# Mutating a minibinder against a DUF736 domain-containing protein

The target is a DUF736 domain-containing protein: MGAARANRKRSTTMAVIGEFNTNGNNSIIGNVRTLTVSMKARLNPIERVSRDAPDFRITAGNGVEVGAGWNKVSNDGEPFISVKLDDPSFNAPITAALWPGEKEGEYALIWNRPKREA

Starting minibinder: SDEFARIYRRAGGSRIRFIEIAMRLYPGEYERVADENPDMDPAEITHEVLRRFFKRAEREVAAEAAAAN

A model of the two together, with the target as the first chain:
């Protein structure tokens, strides 16, 4: 299609918005930073109560629940963690994935823009 | 092309730094993967984008090593 083949405007569709580390009880702790969000965050492992229930409850530094995480497996069979952050103060929910960092137990939180933006 | 090999070496063994540089230089890759895979959810697309970046870097590093011999 013609528009898809033209020079697209450069726009941010993915960004590193946080750095996280596993602690001694399988919690994953870090910070989330965007233009308007700056918070500590903790992924707390929970027992899944159903097929679609999250594997993690995500809390901010003040204990407020701000999201959830799910263990996923890619088409290549690689495990990863899908993250959704949402709070009344956010303009829109933040969708993201955790990707392994340089050391075992380290992760980058990668934000993504939802597809079908137009 | 050796752009991803250069990014990989510039990152100095930091996977997070590599991701930051690659995403800044190739901001359209997410939409490209999404267009190619309409049934992928956003986190899966993100994972595939990162996999492609690292795979390109590996391939380009290997090609540089072969050419130097």
């Amino acid at each position: 299609m013609g528009a898809a083949r033209a020079n697209r405007k450069r726009s941010t569709t993915m960004a590193v918005i946080g750095e996280f580390n596993t602690n001694g009880n399988n919690s994953i702790i870090g910070n989330v930073r965007t233009l308007t969000v700056s918070m500590k965050a903790r992924l707390n492992p929970i027992e899944r109560v159903s097929r679609d229930a999250p594997d993690f409850r995500i809390t901010a530094g003040n204990g407020v629940e701000v999201g959830a995480g799910w263990n996923k497996v890619s088409n290549d069979g690689e495990p990863f963690i899908s993250v959704k952050l949402d709070d009344p103060s956010f303009n829109a929910p933040i969708t993201a994935a955790l990707w392994p960092g340089e050391k075992e137990g380290e992760y980058a939180l990668i934000w993504n823009r939802p597809k079908r933006e137009a | 092309s050796d752009e991803f090999a250069r990014i990989y070496r510039r990152a100095g063994g930091s996977r997070i730094r590599f991701i930051e540089i690659a995403m800044r230089l190739y901001p359209g890759e997410y939409e490209r993967v999404a267009d190619e895979n309409p049934d992928m959810d956003p986190a899966e697309i993100t994972h595939e984008v990162l996999r492609r970046f690292f795979k390109r870097a590996e391939r380009e590093v290997a090609a540089e090593a072969a050419a130097a011999n």

All structures and outcomes here are predicted rather than measured, and real binding may differ.

## R51->M

What does R51->M do to the starting binder?

Predicted binding stays about the same. The binder trades a salt bridge with target D76 for methionine packing against target E78, apparently an even exchange. The starting sequence remains the template, the best design so far, on which the next is built.

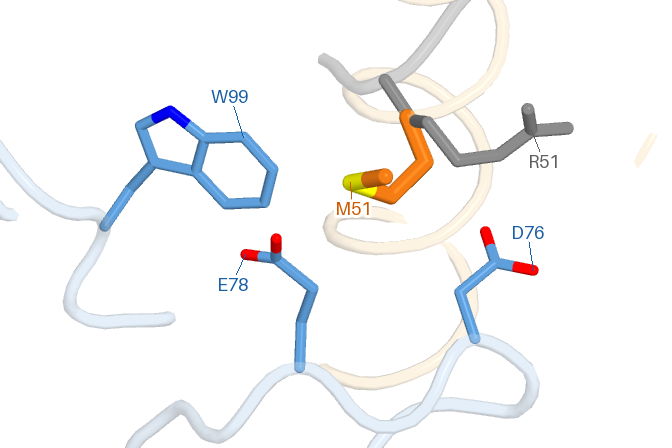
R51->M, with the old side chain in gray, the new one in orange and target D76, E78 and W99 in blue. Here and below, any dashes link polar atoms that lie close in one sampled model; the text goes by what most predictions agree on, which may be fewer bonds.

## A5->R/T46->I

How does A5->R/T46->I compare?

It is expected to bind about as well as the template and is not kept. Binder position 5 makes no stable contact either way. Isoleucine at 46 gives up threonine's hydrogen bond to target N112 but packs against that residue and target A96.

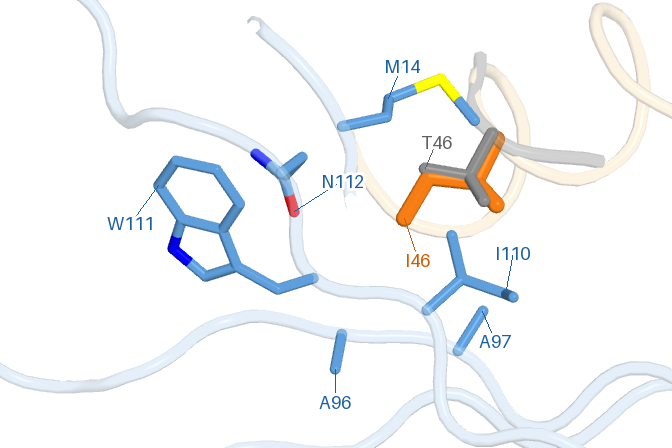
T46->I among target M14, A96, A97, I110 and N112.

## E31->I

Does E31->I make a difference?

Little change in binding is expected, so the template stands. Both side chains rest against target T13, a contact that seems indifferent to charge.

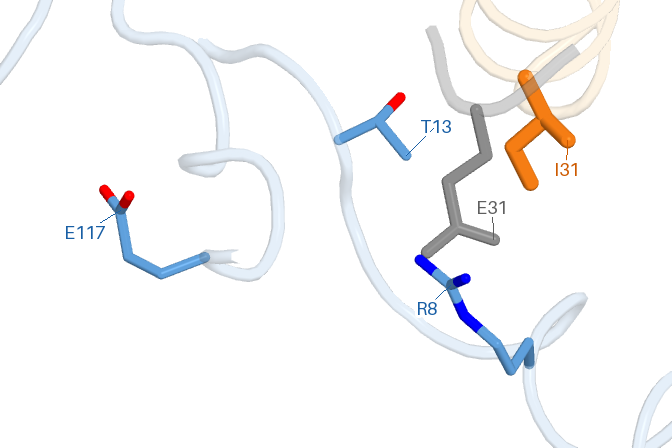
E31->I with target R8, T13 and E117.

## I19->R

What happens with I19->R?

This design is expected to be a much weaker binder. Isoleucine in helix 2 lies against target W99, whereas the arginine version cannot be placed reliably. A charge is probably unwelcome beside this hydrophobic surface.

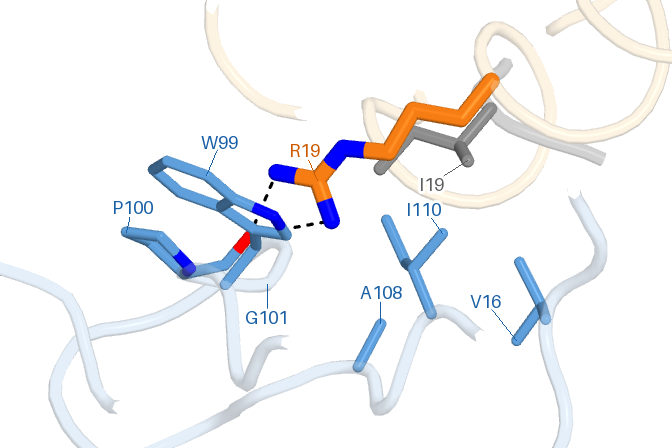
I19->R with target V16, W99, A108 and I110.

## A34->D/H47->K

Where does A34->D/H47->K leave the binder?

Its predicted binding is essentially unchanged, and neither mutation is kept. Lysine forms salt bridges with target D76 and E78 but lacks histidine's contact with target F80, while aspartate only grazes target K115. Binder I19 and F54 also lose target W99, so gains and losses may cancel.

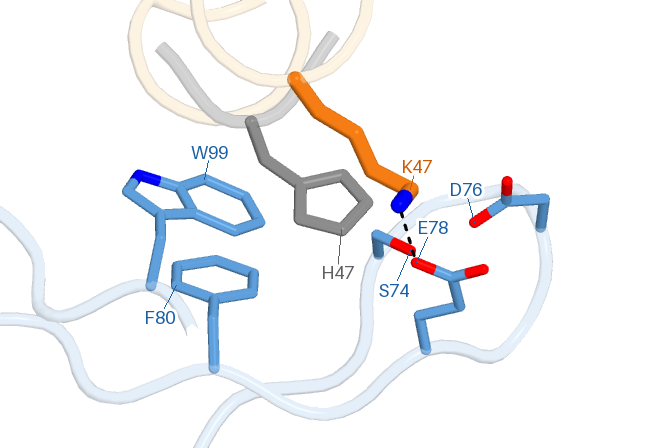
H47->K among target D76, E78, F80 and W99.

## L50->G/R51->M

What comes of L50->G/R51->M?

The result is expected to be a stronger binder and becomes the template. Leucine's packing against target M14 and W99 is largely lost, but binder M51 now lies against target D76, E78 and W99. R51->M alone changes little, so glycine makes the difference in this pairing, perhaps by clearing room for methionine to reach the tryptophan.

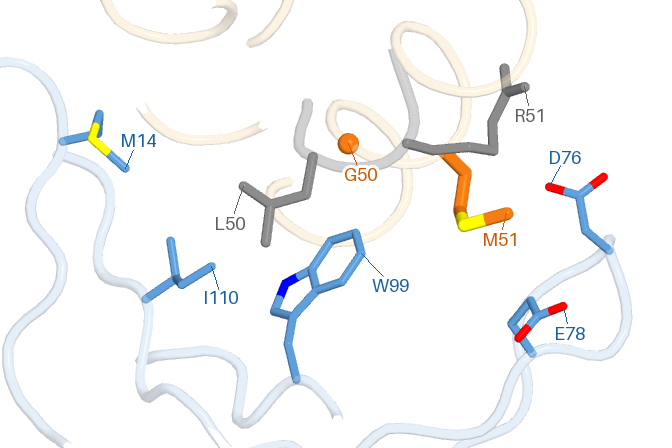
L50->G/R51->M with target M14, D76, E78 and W99.

## R24->E

How does the template respond to R24->E?

A weaker binder is expected. Arginine leans on target M14, while glutamate finds no lasting partner, and binder M51 and F54 lose target D76 and W99 respectively. The shorter reach or the reversed charge could be responsible.

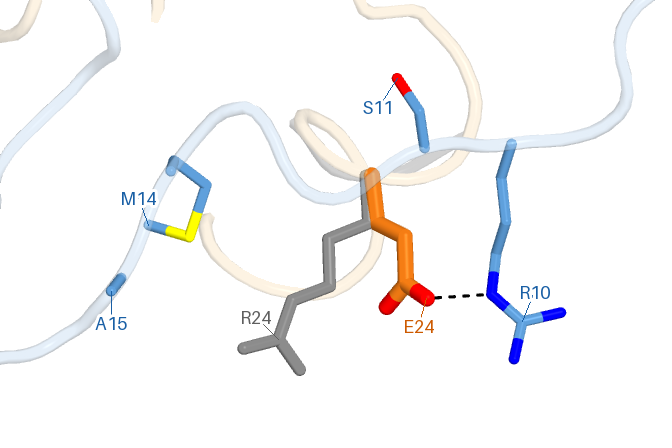
R24->E with target R10, S11, M14 and A15.

## S14->N/D35->Q

What about S14->N/D35->Q?

This pair is expected to give a weaker binder. Asparagine, like serine, only brushes target E102. Neutral glutamine loses aspartate's salt bridge with target K115, a plausible cost, though neither mutation is tested alone.

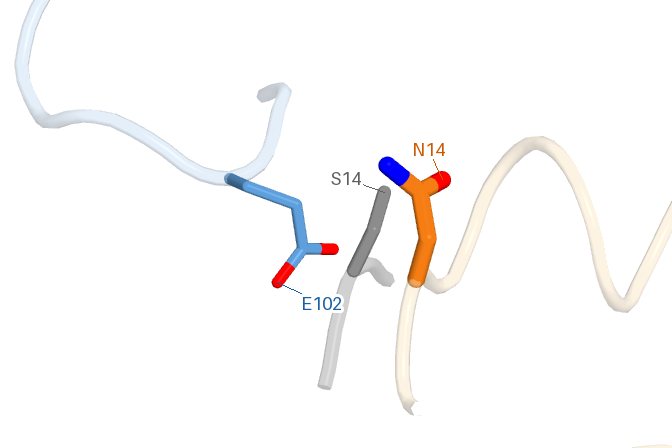
S14->N beside target E102.

## P42->H

What is the effect of P42->H?

The design is expected to be a far weaker binder. Histidine keeps proline's contact with target T95 and adds target P114, yet binder R24, P27 and A43 lose contacts. A larger ring at the start of helix 4 may shift how the binder sits.

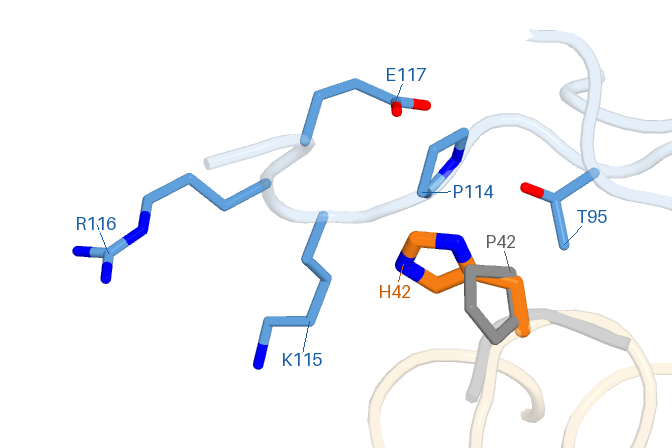
P42->H with target T95, P114 and K115.

## D41->S

Does D41->S alter binding?

Not appreciably, by prediction, and the template is retained. Aspartate's hydrogen bond to target S82 fades to a marginal contact, suggesting that this bond is dispensable.

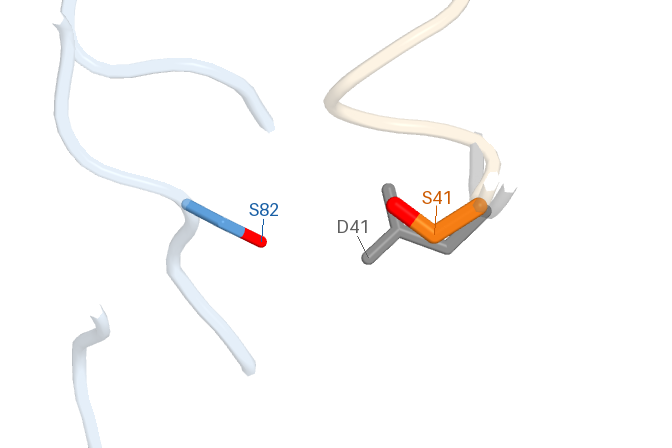
D41->S beside target S82.

## M23->L/F54->M

How does M23->L/F54->M fare?

A much weaker binder is expected. Leucine still meets target M14, but methionine at 54 does not hold phenylalanine's contact with target W99. Lost aromatic packing or leucine's branched shape might be to blame; the two cannot be separated here.

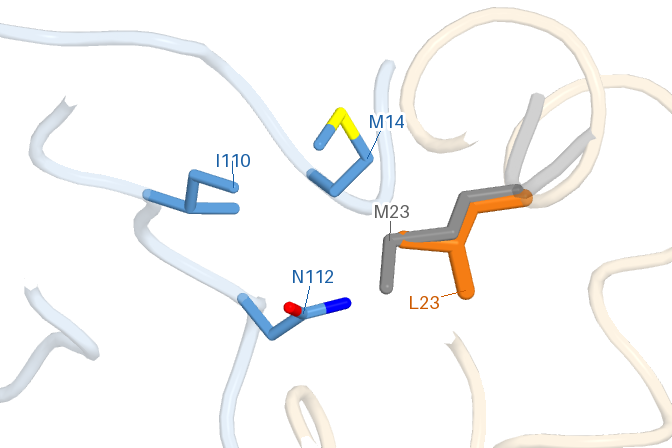
M23->L with target M14, I110 and N112.

## A34->L/P42->A

What follows from A34->L/P42->A?

Together they are expected to make a far weaker binder. The two positions keep their target partners, K115 and T95, so local contacts do not explain the drop. As with P42->H, binder R24 and P27 lose their packing, hinting that proline's rigidity helps set the binder's orientation, although leucine may also contribute.

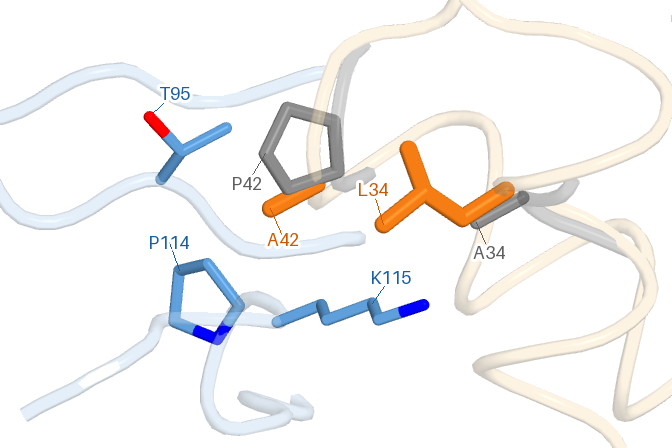
A34->L/P42->A with target T95, P114 and K115.

## T46->I

What does T46->I do by itself on the current template?

It is expected to yield a stronger binder and is carried forward. The hydrogen bond to target N112 goes, but isoleucine keeps the packing against target A97, I110 and N112 and adds W111. A larger nonpolar side chain seems to suit these strands. The earlier tie may reflect the accompanying A5->R, or the presence of L50 and R51 in that binder.

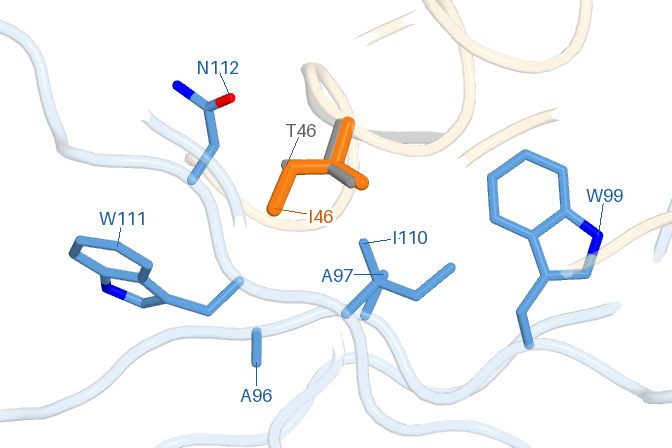
T46->I among target A97, I110, W111 and N112.

## I16->V/E20->D

What if the template takes I16->V/E20->D?

It is then expected to be a much weaker binder. Valine touches target V16 and A108 but lacks isoleucine's packing against target W99 and G101 and its backbone hydrogen bond to E102. Aspartate, like glutamate, meets target V16. Each side chain is just one carbon shorter, so reach may matter along helix 2.

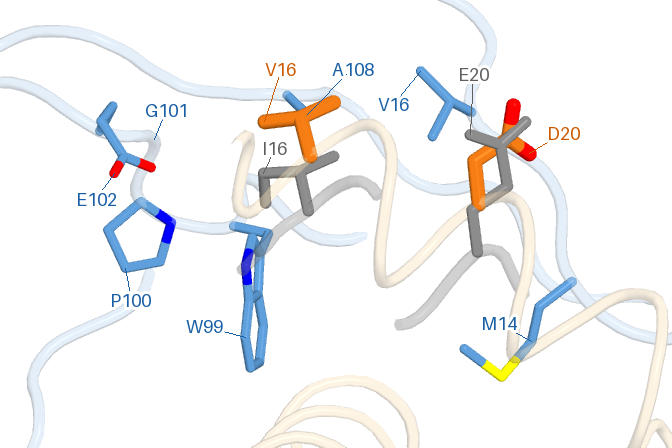
I16->V/E20->D with target V16, W99, G101, E102 and A108.

## H47->F/G50->Q

How does H47->F/G50->Q turn out?

The expectation is a far weaker binder. In the template, histidine sits against target F80 and W99, and glycine scarcely reaches W99. The mutant has no trustworthy bound structure, so crowding at position 50 is only a possibility.

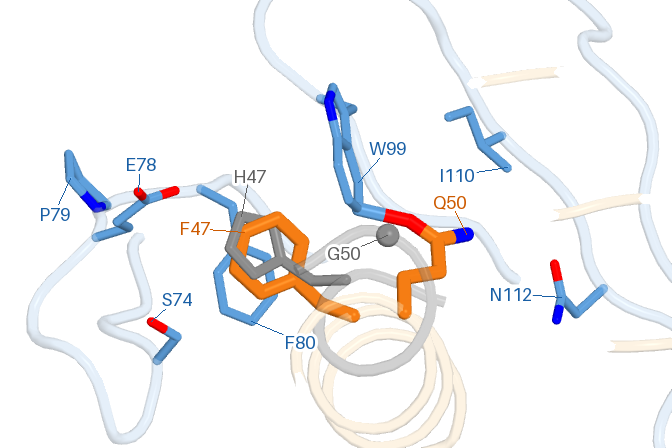
H47->F/G50->Q with target E78, F80 and W99.

## D2->G/S14->R

And D2->G/S14->R?

This design is expected to be a stronger binder, and both mutations enter the template. Arginine packs against target E102 in place of serine's hydrogen bond, and binder P27 regains target T13. Opposite charges may help, although no salt bridge appears. Binder position 2 has no stable target contact, but an indirect effect cannot be excluded.

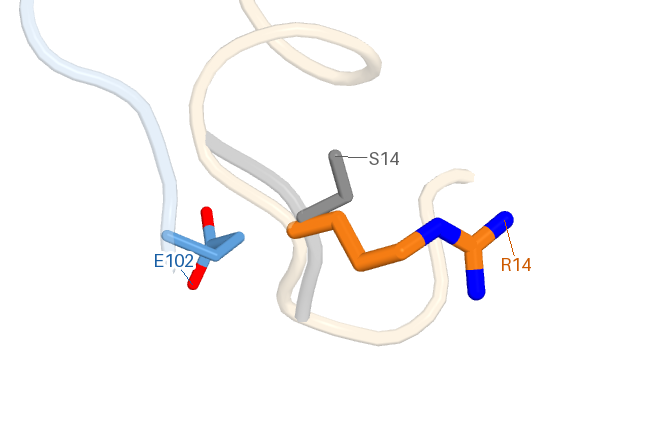
S14->R beside target E102.

## I19->L/R24->E

What does I19->L/R24->E bring?

It is expected to produce a much weaker binder. Leucine keeps target W99 but loses I110, and glutamate again loses target M14. R24->E alone costs less on an earlier template, which suggests that isoleucine's shape matters too.

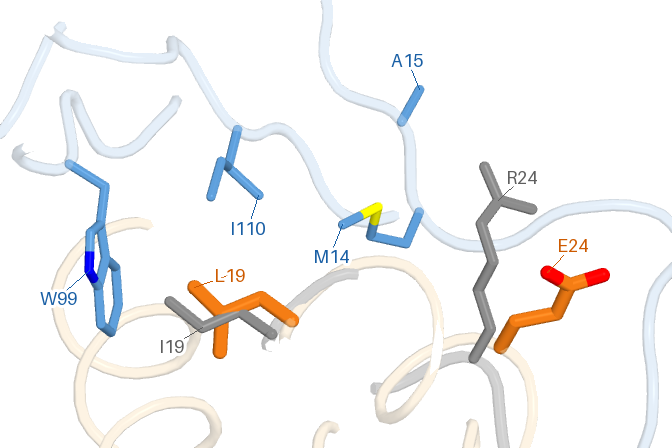
I19->L/R24->E with target M14, A15, W99 and I110.

## M23->Q/G50->W

How does M23->Q/G50->W measure up?

This design is expected to be a far weaker binder. The template's methionine contacts target M14 and N112, with glycine just skimming W99, but the mutant's placement is too uncertain to read. Added polarity at 23 or bulk at 50 could each disturb the fit.

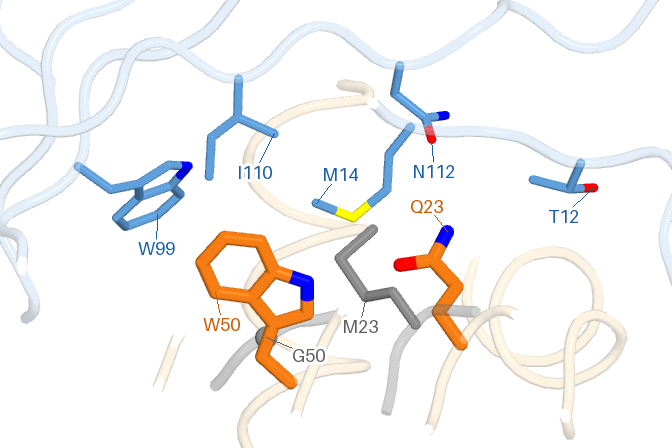
M23->Q/G50->W with target M14, W99, I110 and N112.

## What does this target want from a binder?

The best design overall carries D2->G/S14->R/T46->I/L50->G/R51->M and is expected to be a far stronger binder than the start, with a confidently predicted interface.

Its sequence: SGEFARIYRRAGGRRIRFIEIAMRLYPGEYERVADENPDMDPAEIIHEVGMRFFKRAEREVAAEAAAAN

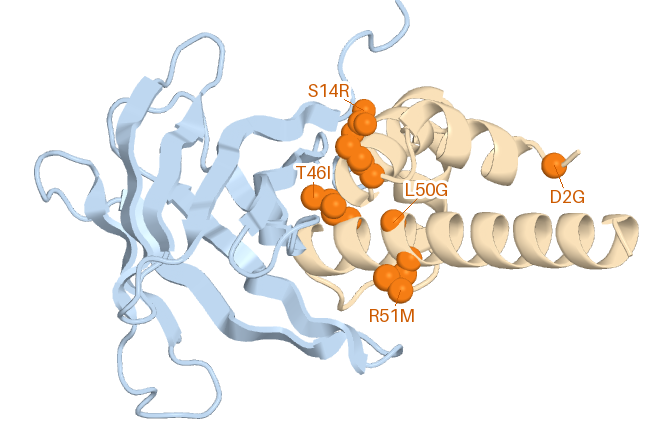
The final complex, with the target in pale blue, the binder in pale orange and side chains that differ from the start as orange spheres.

The predictions favor close, largely hydrophobic packing against the target's strands. Binder I16 and I19 in helix 2 and H47, M51 and F54 in helix 4 gather around target W99. Nonpolar I46 covers target A97 and I110, while the long side chains of binder M23 and R24 reach target M14. Glycine at 50, paired with M51, and proline at 42 appear to support this fit.

Around that core, the predictions lean toward complementary charge: binder R14 near target E102, binder D35 with target K115, binder E44 with target K72 and binder K55 with target D76. Extra salt bridges do not guarantee a gain, and binder positions 31 and 41 tolerate the substitutions tried.

The predictions disfavor arginine at 19, glutamate at 24 and histidine at 42. Paired mutations also argue, less conclusively, against shortening 16 and 20, replacing M23 or F54, or putting a large side chain back at 50.